# Nanobody edits against a DinB family protein from Phycisphaerae

Target sequence: MSTLDQLLAHDAWTTQRLLEACGDLDNERLDRVFDMGPGTVRSTFIHIIGTMEHWADRIAERIRTQPAPDPSATIDDLKRRLEAAAAALRTVAEDVRSSGRGREMMEVTYEGTCYRFTRGIALVHVATHGMHHRAQIINMLRRLGVDHGIEGDAIEWELAGEPMVGAE

Starting nanobody, numbered sequentially rather than by an antibody scheme: QVQLVESGGGLVQPRGSLRLSCAASGFSISEYIVSWYRQAPGKEREMVSTIDGYNDVTNYSDSVKGRFTISRDNAKNTVYLHMNSLKPEDTAVYYCNADSGFINPWGQGTQVTVSS

A model of the two together, with the target as the first chain:
Amino acid sequence: MSTLDQLLAHDAWTTQRLLEACGDLDNERLDRVFDMGPGTVRSTFIHIIGTMEHWADRIAERIRTQPAPDPSATIDDLKRRLEAAAAALRTVAEDVRSSGRGREMMEVTYEGTCYRFTRGIALVHVATHGMHHRAQIINMLRRLGVDHGIEGDAIEWELAGEPMVGAE
Amino acid sequence: QVQLVESGGGLVQPRGSLRLSCAASGFSISEYIVSWYRQAPGKEREMVSTIDGYNDVTNYSDSVKGRFTISRDNAKNTVYLHMNSLKPEDTAVYYCNADSGFINPWGQGTQVTVSS
Repeated sequence: MSTLDQLLAHDAWTTQRLLEACGDLDNERLDRVFDMGPGTVRSTFIHIIGTMEHWADRIAERIRTQPAPDPSATIDDLKRRLEAAAAALRTVAEDVRSSGRGREMMEVTYEGTCYRFTRGIALVHVATHGMHHRAQIINMLRRLGVDHGIEGDAIEWELAGEPMVGAE
Repeated sequence: QVQLVESGGGLVQPRGSLRLSCAASGFSISEYIVSWYRQAPGKEREMVSTIDGYNDVTNYSDSVKGRFTISRDNAKNTVYLHMNSLKPEDTAVYYCNADSGFINPWGQGTQVTVSS
């Protein structure tokens, strides 16, 4: 298992653990507004998962036609989407590695400016993006008084036996 | 270069309306969470409203809910804050911010003053 595979596995697994910790939250707490990120626990999970799906398609050069998650998606809905998104990213990462395209440039154009970066760094970006927003969720859960014990460290994943989301 | 520029601030009467603009360059607003914050003199900065560029989910602070509306125009790469039913308490410098999970640029701010 490559370091990038470990990073992506930790990313998906830690998001899954946080979703599980939110399984008993009522809608008022899931939708309570805070001054960070997308604003709520629910909308932050939606953002993380939607971004995983978007980058999987972008790195694979697929046309994206899948709609955004429902703004009222349940925790169970989000768990199911996470499993699919994690599996898609794992497939894309394997294809990039096996074809030797980790250093290959890809292009994104915004308002007439072309941005170029490697396929490899785009996969790393998915994981660091997830880490960033999970820190926001952890802060929100602390403010809500939810006791979950999750810090989101990569070491937690290895000590848990190297779990793989969506590998069932 | 990643940059945000706010505009549309000014002096307005109570119960009046105003539209702020946050123009982005160097990145696409469809890739980011874009938020409006405000800071009145002697107070902490507070979030006003947010829009997620990936999925159009919006959120509002309780102090502005029902009076303010956030929206975006991808073709102009611009986020708007429509402010209605303005109160003296809304007087502040308004900032926009983009949250990319990595780079969090801020604008320079635009002054909104609500006076009798």

All structures and effects on binding described here are computed predictions, not measurements.

## Variant 1

The nanobody receives Gly26Arg in CDR1 and Asp52Trp, Tyr54Glu and Asn59Tyr in CDR2. Originally, the Gly26 backbone hydrogen-bonds to target Tyr115, Asp52 to target His47, and Asn59 to target Ser43 and the Pro38 backbone, while Tyr54 rests against target His54.

Predicted affinity decreases sharply, so the starting design remains the parent sequence. No reliable pose emerges; bulkier side chains may disrupt the polar contacts.

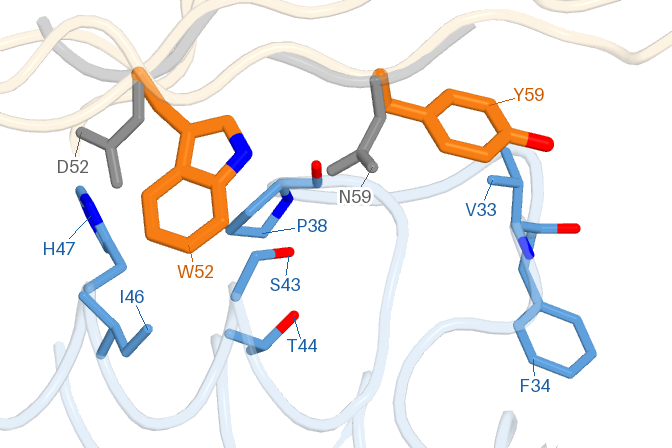
Asn59Tyr and Asp52Trp, overlaid on the parent pose near target Pro38, Ser43 and His47, with old side chains gray, new ones orange and target residues blue. These views use one predicted model apiece and draw its polar contacts as dashes; a bond that most other predictions lack is treated as absent in the text.

## Variant 2

Gly26Arg is paired with Thr50Ser in CDR2. The glycine bonds to target Tyr115, and the threonine touches target Pro38.

This variant is expected to be a weaker binder. Its placement is uncertain, and either edit could be responsible.

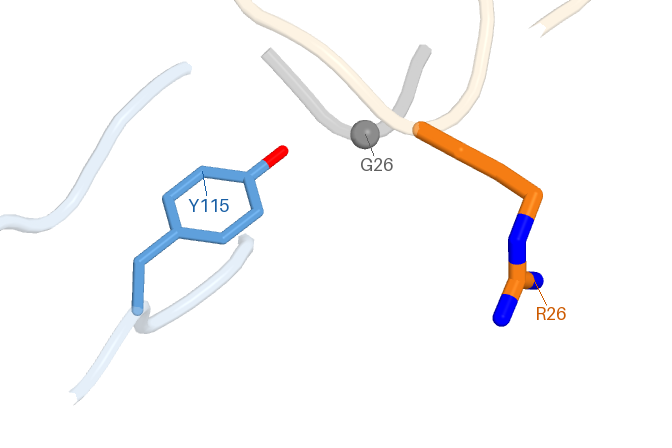
Gly26Arg beside target Tyr115.

## Variant 3

Phe27Trp enlarges a CDR1 residue that only grazes target Tyr110 and Tyr115.

Predicted affinity is essentially unchanged, and the edit is dropped. Tryptophan lies against target Val108 and Tyr115, but the added contact brings no evident benefit.

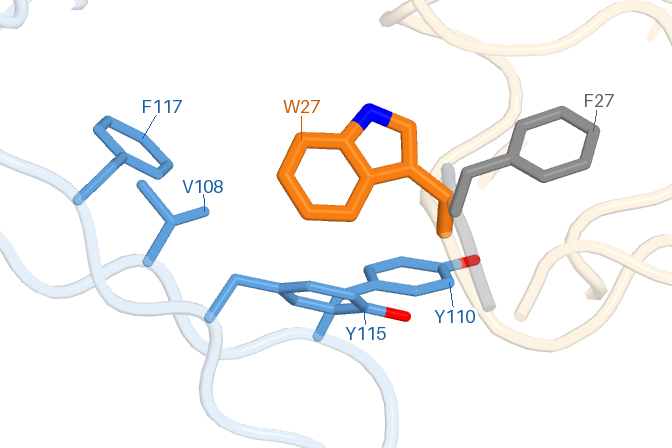
Phe27Trp with target Val108, Tyr110 and Tyr115.

## Variant 4

Tyr54Leu replaces the CDR2 ring resting on target His54 with a smaller aliphatic group.

The variant is predicted to bind more tightly and becomes the parent sequence. Leucine keeps that contact and adds target Gly50 and Thr51. A compact hydrophobic group probably fits better where glycine leaves the helix surface open.

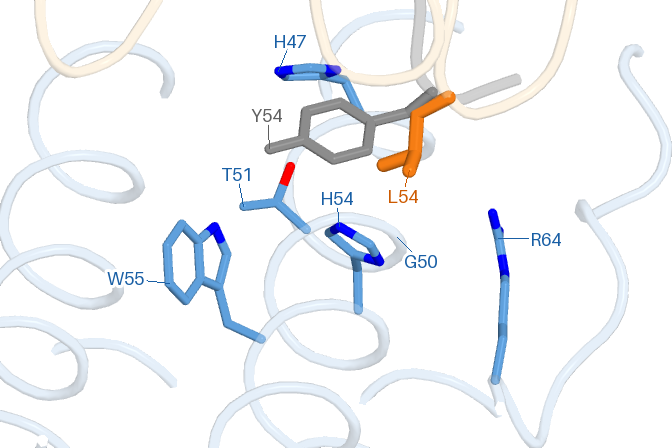
Tyr54Leu with target Gly50, Thr51 and His54.

## Variant 5

Asp52Glu and Asn59Ala alter the residues bonded to target His47, Pro38 and Ser43. Gly101Ile and Phe102Tyr change CDR3 positions without lasting target contact.

The combination is far inferior by the score. It has no dependable pose, though disturbed CDR2 hydrogen bonds are a plausible cause.

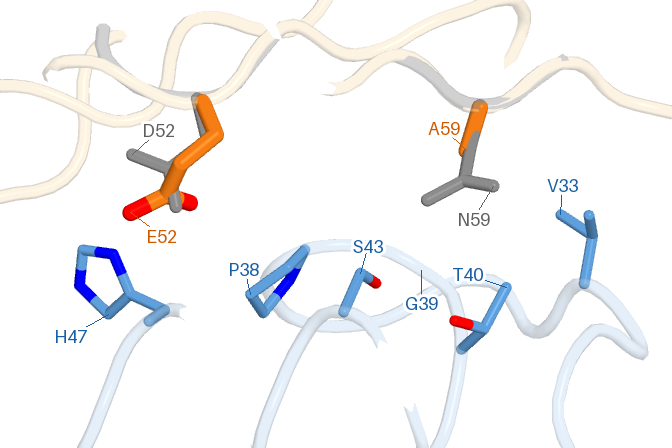
Asp52Glu and Asn59Ala on the parent pose, near target Pro38, Ser43 and His47.

## Variant 6

Phe27Ser and Ile33Thr make CDR1 more polar. Phe27 brushes target Tyr110 and Glu111, while Ile33 sits against target Gly37, Pro38 and His47.

The pair is predicted to destabilize the complex greatly. The binding geometry is unresolved; the edits may remove hydrophobic contact or support for the loop.

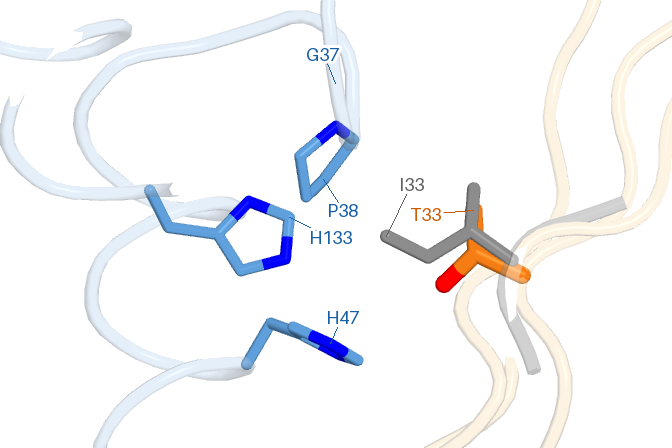
Ile33Thr on the parent pose, near target Gly37, Pro38 and His47.

## Variant 7

Glu31Tyr replaces a CDR1 carboxylate that forms a salt bridge with target Arg58 and a hydrogen bond with target Tyr110.

Predicted affinity decreases. Tyrosine contacts target His54 and Tyr110 and hydrogen-bonds to Arg58, which apparently does not make up for the lost charge pairing.

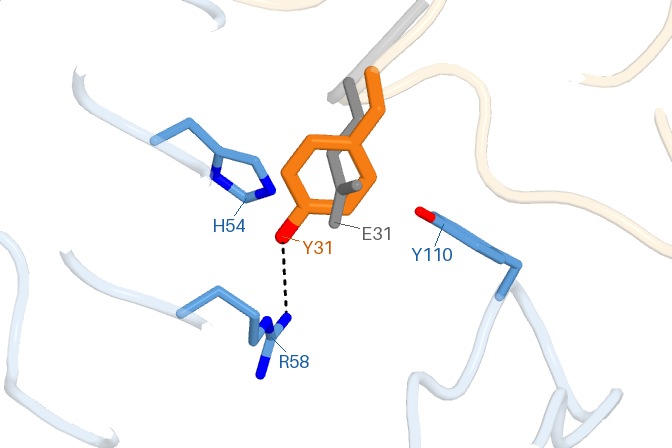
Glu31Tyr with target His54, Arg58 and Tyr110.

## Variant 8

Asn59Phe removes the CDR2 amide bonded to target Ser43 and the Pro38 backbone.

The variant is expected to be a much weaker binder. It cannot be placed reliably, but phenylalanine is larger and cannot form those bonds, suggesting that this site needs a small polar group.

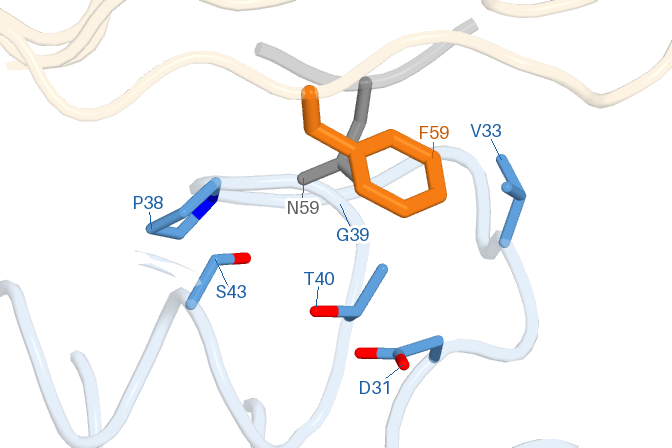
Asn59Phe near target Pro38 and Ser43.

## Variant 9

Leu54Ile, Asn55Thr and Asp56Gly in CDR2 accompany Ser100Asp in CDR3. Leu54 covers target Gly50, Thr51 and His54, and Asn55 skims target Ile46, His47, Ala68 and Pro69. Asp56 and Ser100 have no persistent partners.

Predicted affinity increases greatly, and all four edits enter the parent sequence. Asp100 hydrogen-bonds to target His47, His129 and His133. Ile54 contacts target His47, Gly50 and His54, Thr55 settles against target Ile46 and Pro69, and Gly56 stays unengaged. Binder Phe102 also gains contact with target Tyr115. A carboxylate suits clustered histidine donors and may explain much of the gain, although no edit is isolated.

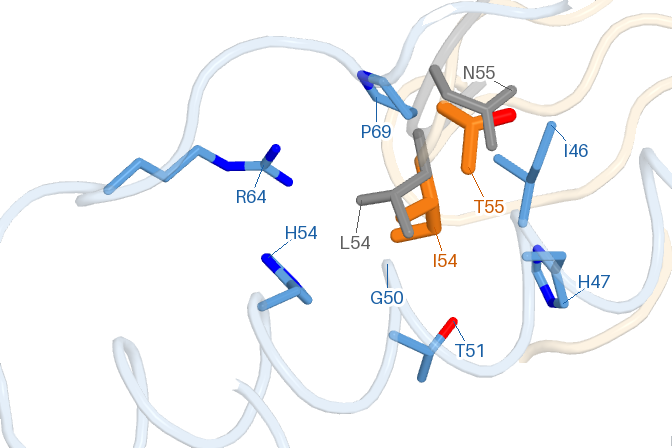
Leu54Ile and Asn55Thr with target Ile46, His47, Gly50, His54 and Pro69.

## Variant 10

Phe27Met and Ser28Arg come with Asp52Glu and Asn59Gly. The old CDR1 residues lie by target Tyr110, and the CDR2 pair bonds to target His47, Pro38 and Ser43.

This variant is predicted to bind far more weakly. No convincing pose is found, and altered CDR2 hydrogen bonding is again a possible reason.

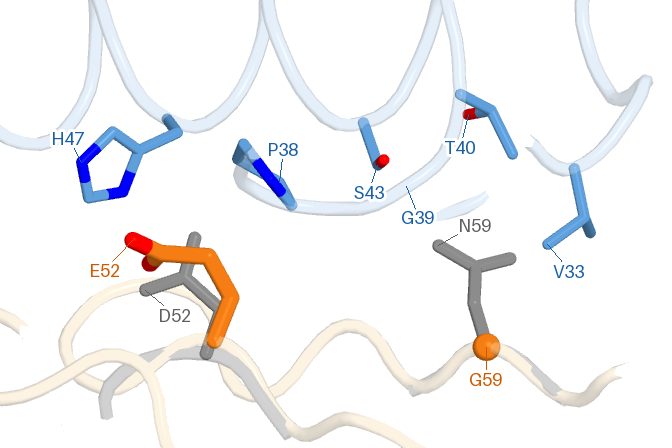
Asn59Gly and Asp52Glu on the parent pose, near target Pro38, Ser43 and His47.

## Variant 11

Asp52Ser shortens a partner of target His47, and Ile54Tyr restores the ring where isoleucine meets target His47, Gly50 and His54.

Predicted affinity decreases steeply. Without a trustworthy pose, loss of the carboxylate cannot be separated from the return of a less favored tyrosine.

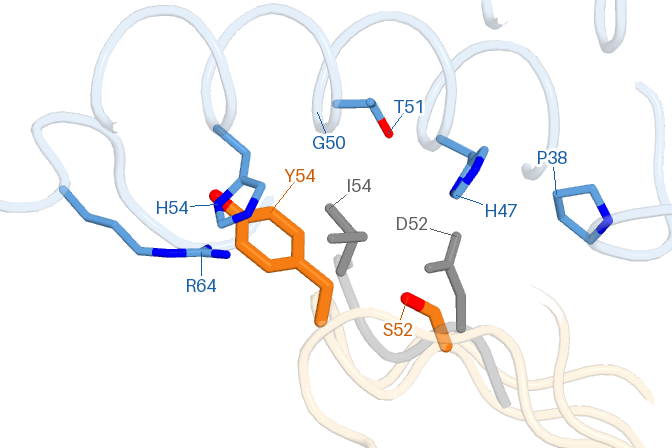
Ile54Tyr and Asp52Ser on the parent pose, near target His47, Gly50 and His54.

## Variant 12

Thr58Ile in CDR2 and Asp99Met in CDR3 change residues that make no consistent target contact in the parent sequence.

The variant is superior by the score, and both edits are carried forward. Neither new side chain engages the target. Binder Phe102 gains target Val108, while Ile54 loses target His47 and Gly50, and Gly26 loses a bond to target Glu111. These contacts do not explain the improvement.

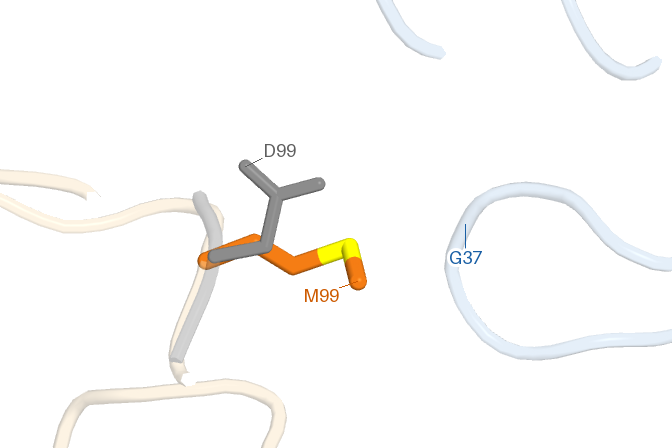
Asp99Met near target Gly37.

## Variant 13

Asp52Glu, Ile54Val, Val57Pro and Asp100Ser are combined. Both aspartates bond to the target's histidine cluster, Ile54 touches target His54, and Val57 lies on target Ile46 and Pro71.

The edits are predicted to destabilize the complex severely. The pose is uncertain; weakened histidine bonding and a proline-constrained CDR2 could both contribute.

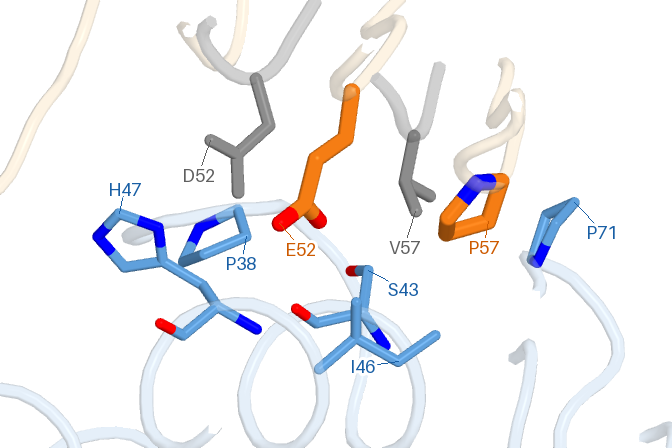
Val57Pro and Asp52Glu with target Ile46, His47 and Pro71.

## Variant 14

The edits are Ser28Thr, Thr55Ile, Asn59Ser and Phe102Ala. Ser28 touches target Tyr110, Thr55 meets target Ile46 and Pro69, and Asn59 bonds to target Pro38 and Ser43. Phe102 nestles among target Trp55, Val108, Tyr115 and Phe117.

A much weaker binder is expected. No pose is well supported, but losing the amide and the aromatic ring is probably costly.

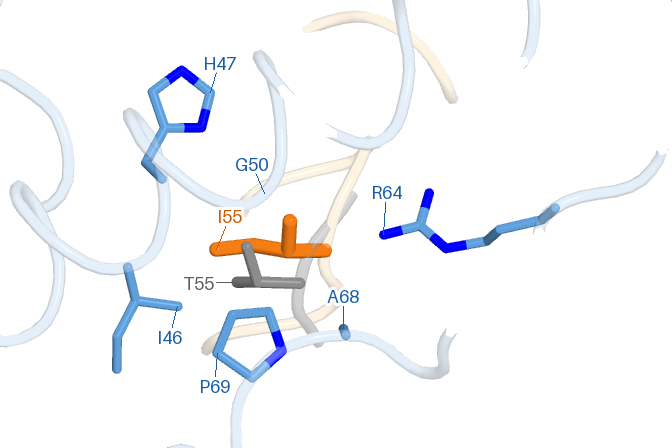
Thr55Ile near target Ile46 and Pro69.

## Variant 15

Phe27Ala and Ser28Leu change neighbors of target Tyr110. Val57Gly removes the side chain on target Ile46 and Pro71, and Phe102Trp enlarges the ring in the target's aromatic patch.

The variant is predicted to bind more weakly. Ala27 remains peripheral, Leu28 keeps target Tyr110, and Trp102 trades target Val108 for Tyr110. Gly57 disengages and binder Ile54 and Thr55 lose contacts, suggesting a loosened CDR2.

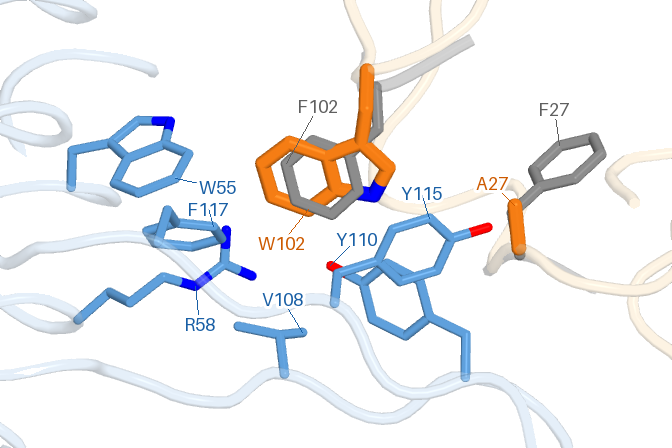
Phe102Trp and Phe27Ala with target Trp55, Tyr110, Tyr115 and Phe117.

## Variant 16

Ile54Thr puts a smaller, polar residue where CDR2 meets target His54.

Predicted affinity decreases. Threonine only skims target His47, Gly50, Thr51 and Arg64, probably offering too little hydrophobic surface to cover the helix.

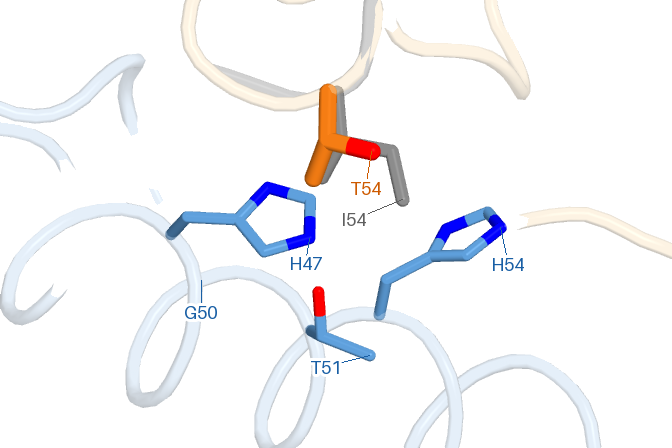
Ile54Thr with target His47, Gly50, Thr51 and His54.

## Variant 17

Ile54Met accompanies the reversions Ile58Thr, Met99Asp and Asp100Ser. Ile54 touches target His54 and Asp100 bonds to target His47, His129 and His133; the other two lack stable partners.

By the score, the result is far inferior. Met54 contacts target His47, Gly50 and Thr51, and Asp99 bonds to target His132 and Gln136. Ser100 holds nothing, and binder Phe102 loses target Trp55 and Val108. The carboxylate appears more useful at 100 than at 99, though the other edits may contribute.

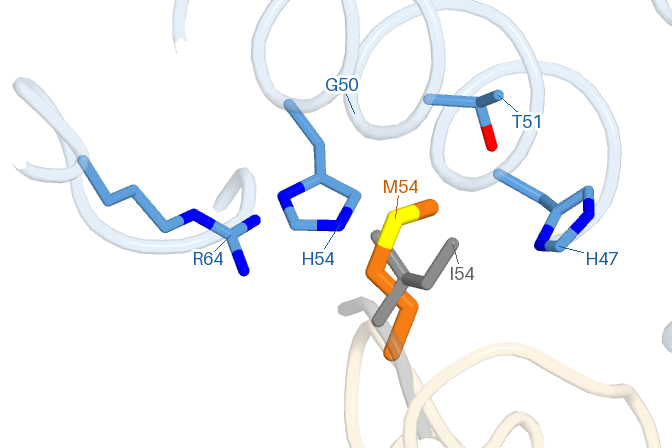
Ile54Met with target His47, Gly50, Thr51 and His54.

## Variant 18

Gly26Phe and Asn59Tyr introduce rings where the glycine backbone bonds to target Tyr115 and the asparagine to target Pro38 and Ser43.

The variant is predicted to bind much more weakly. Phe26 makes its backbone bond to target Glu111 instead, Tyr59 touches target Ser43 without hydrogen bonding, and binder Met47 loses target Asp35. The missing Asn59 bonds are a likely cause, consistent with Asn59Phe.

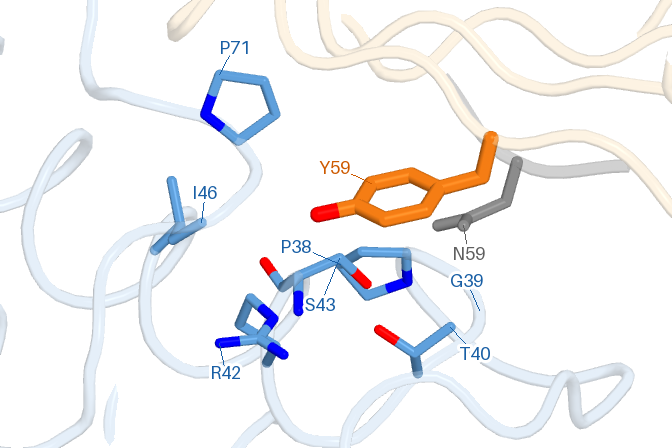
Asn59Tyr near target Pro38 and Ser43.

## Best design and target preferences

Variant 12 is the best overall and is expected to be a much stronger binder than the starting design. It carries Tyr54Ile, Asn55Thr, Asp56Gly, Thr58Ile, Asp99Met and Ser100Asp.

Final sequence: QVQLVESGGGLVQPRGSLRLSCAASGFSISEYIVSWYRQAPGKEREMVSTIDGITGVINYSDSVKGRFTISRDNAKNTVYLHMNSLKPEDTAVYYCNAMDGFINPWGQGTQVTVSS

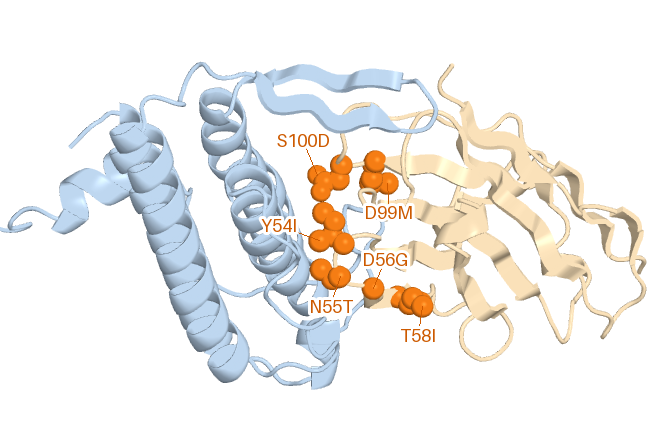
The final complex, with the target pale blue, the binder pale orange and side chains that differ from the start as orange spheres.

The predictions favor a binder with precisely placed polar groups: Asp52 and Asp100 at the target's histidine cluster, Asn59 at target Pro38 and Ser43, and Glu31 opposite target Arg58. Single edits support Asn59 and Glu31, whereas the evidence for the aspartates comes from combined edits.

Around these, the predictions favor leucine or isoleucine at binder position 54. The modelled contacts also support Ile33 against target Pro38 and His47, Thr55 and Val57 against target Ile46 and nearby prolines, and Phe102 in the target's aromatic patch. Changes to avoid are rings at binder positions 31 and 59, tyrosine or threonine at 54, and replacement of Asp52 or Asp100.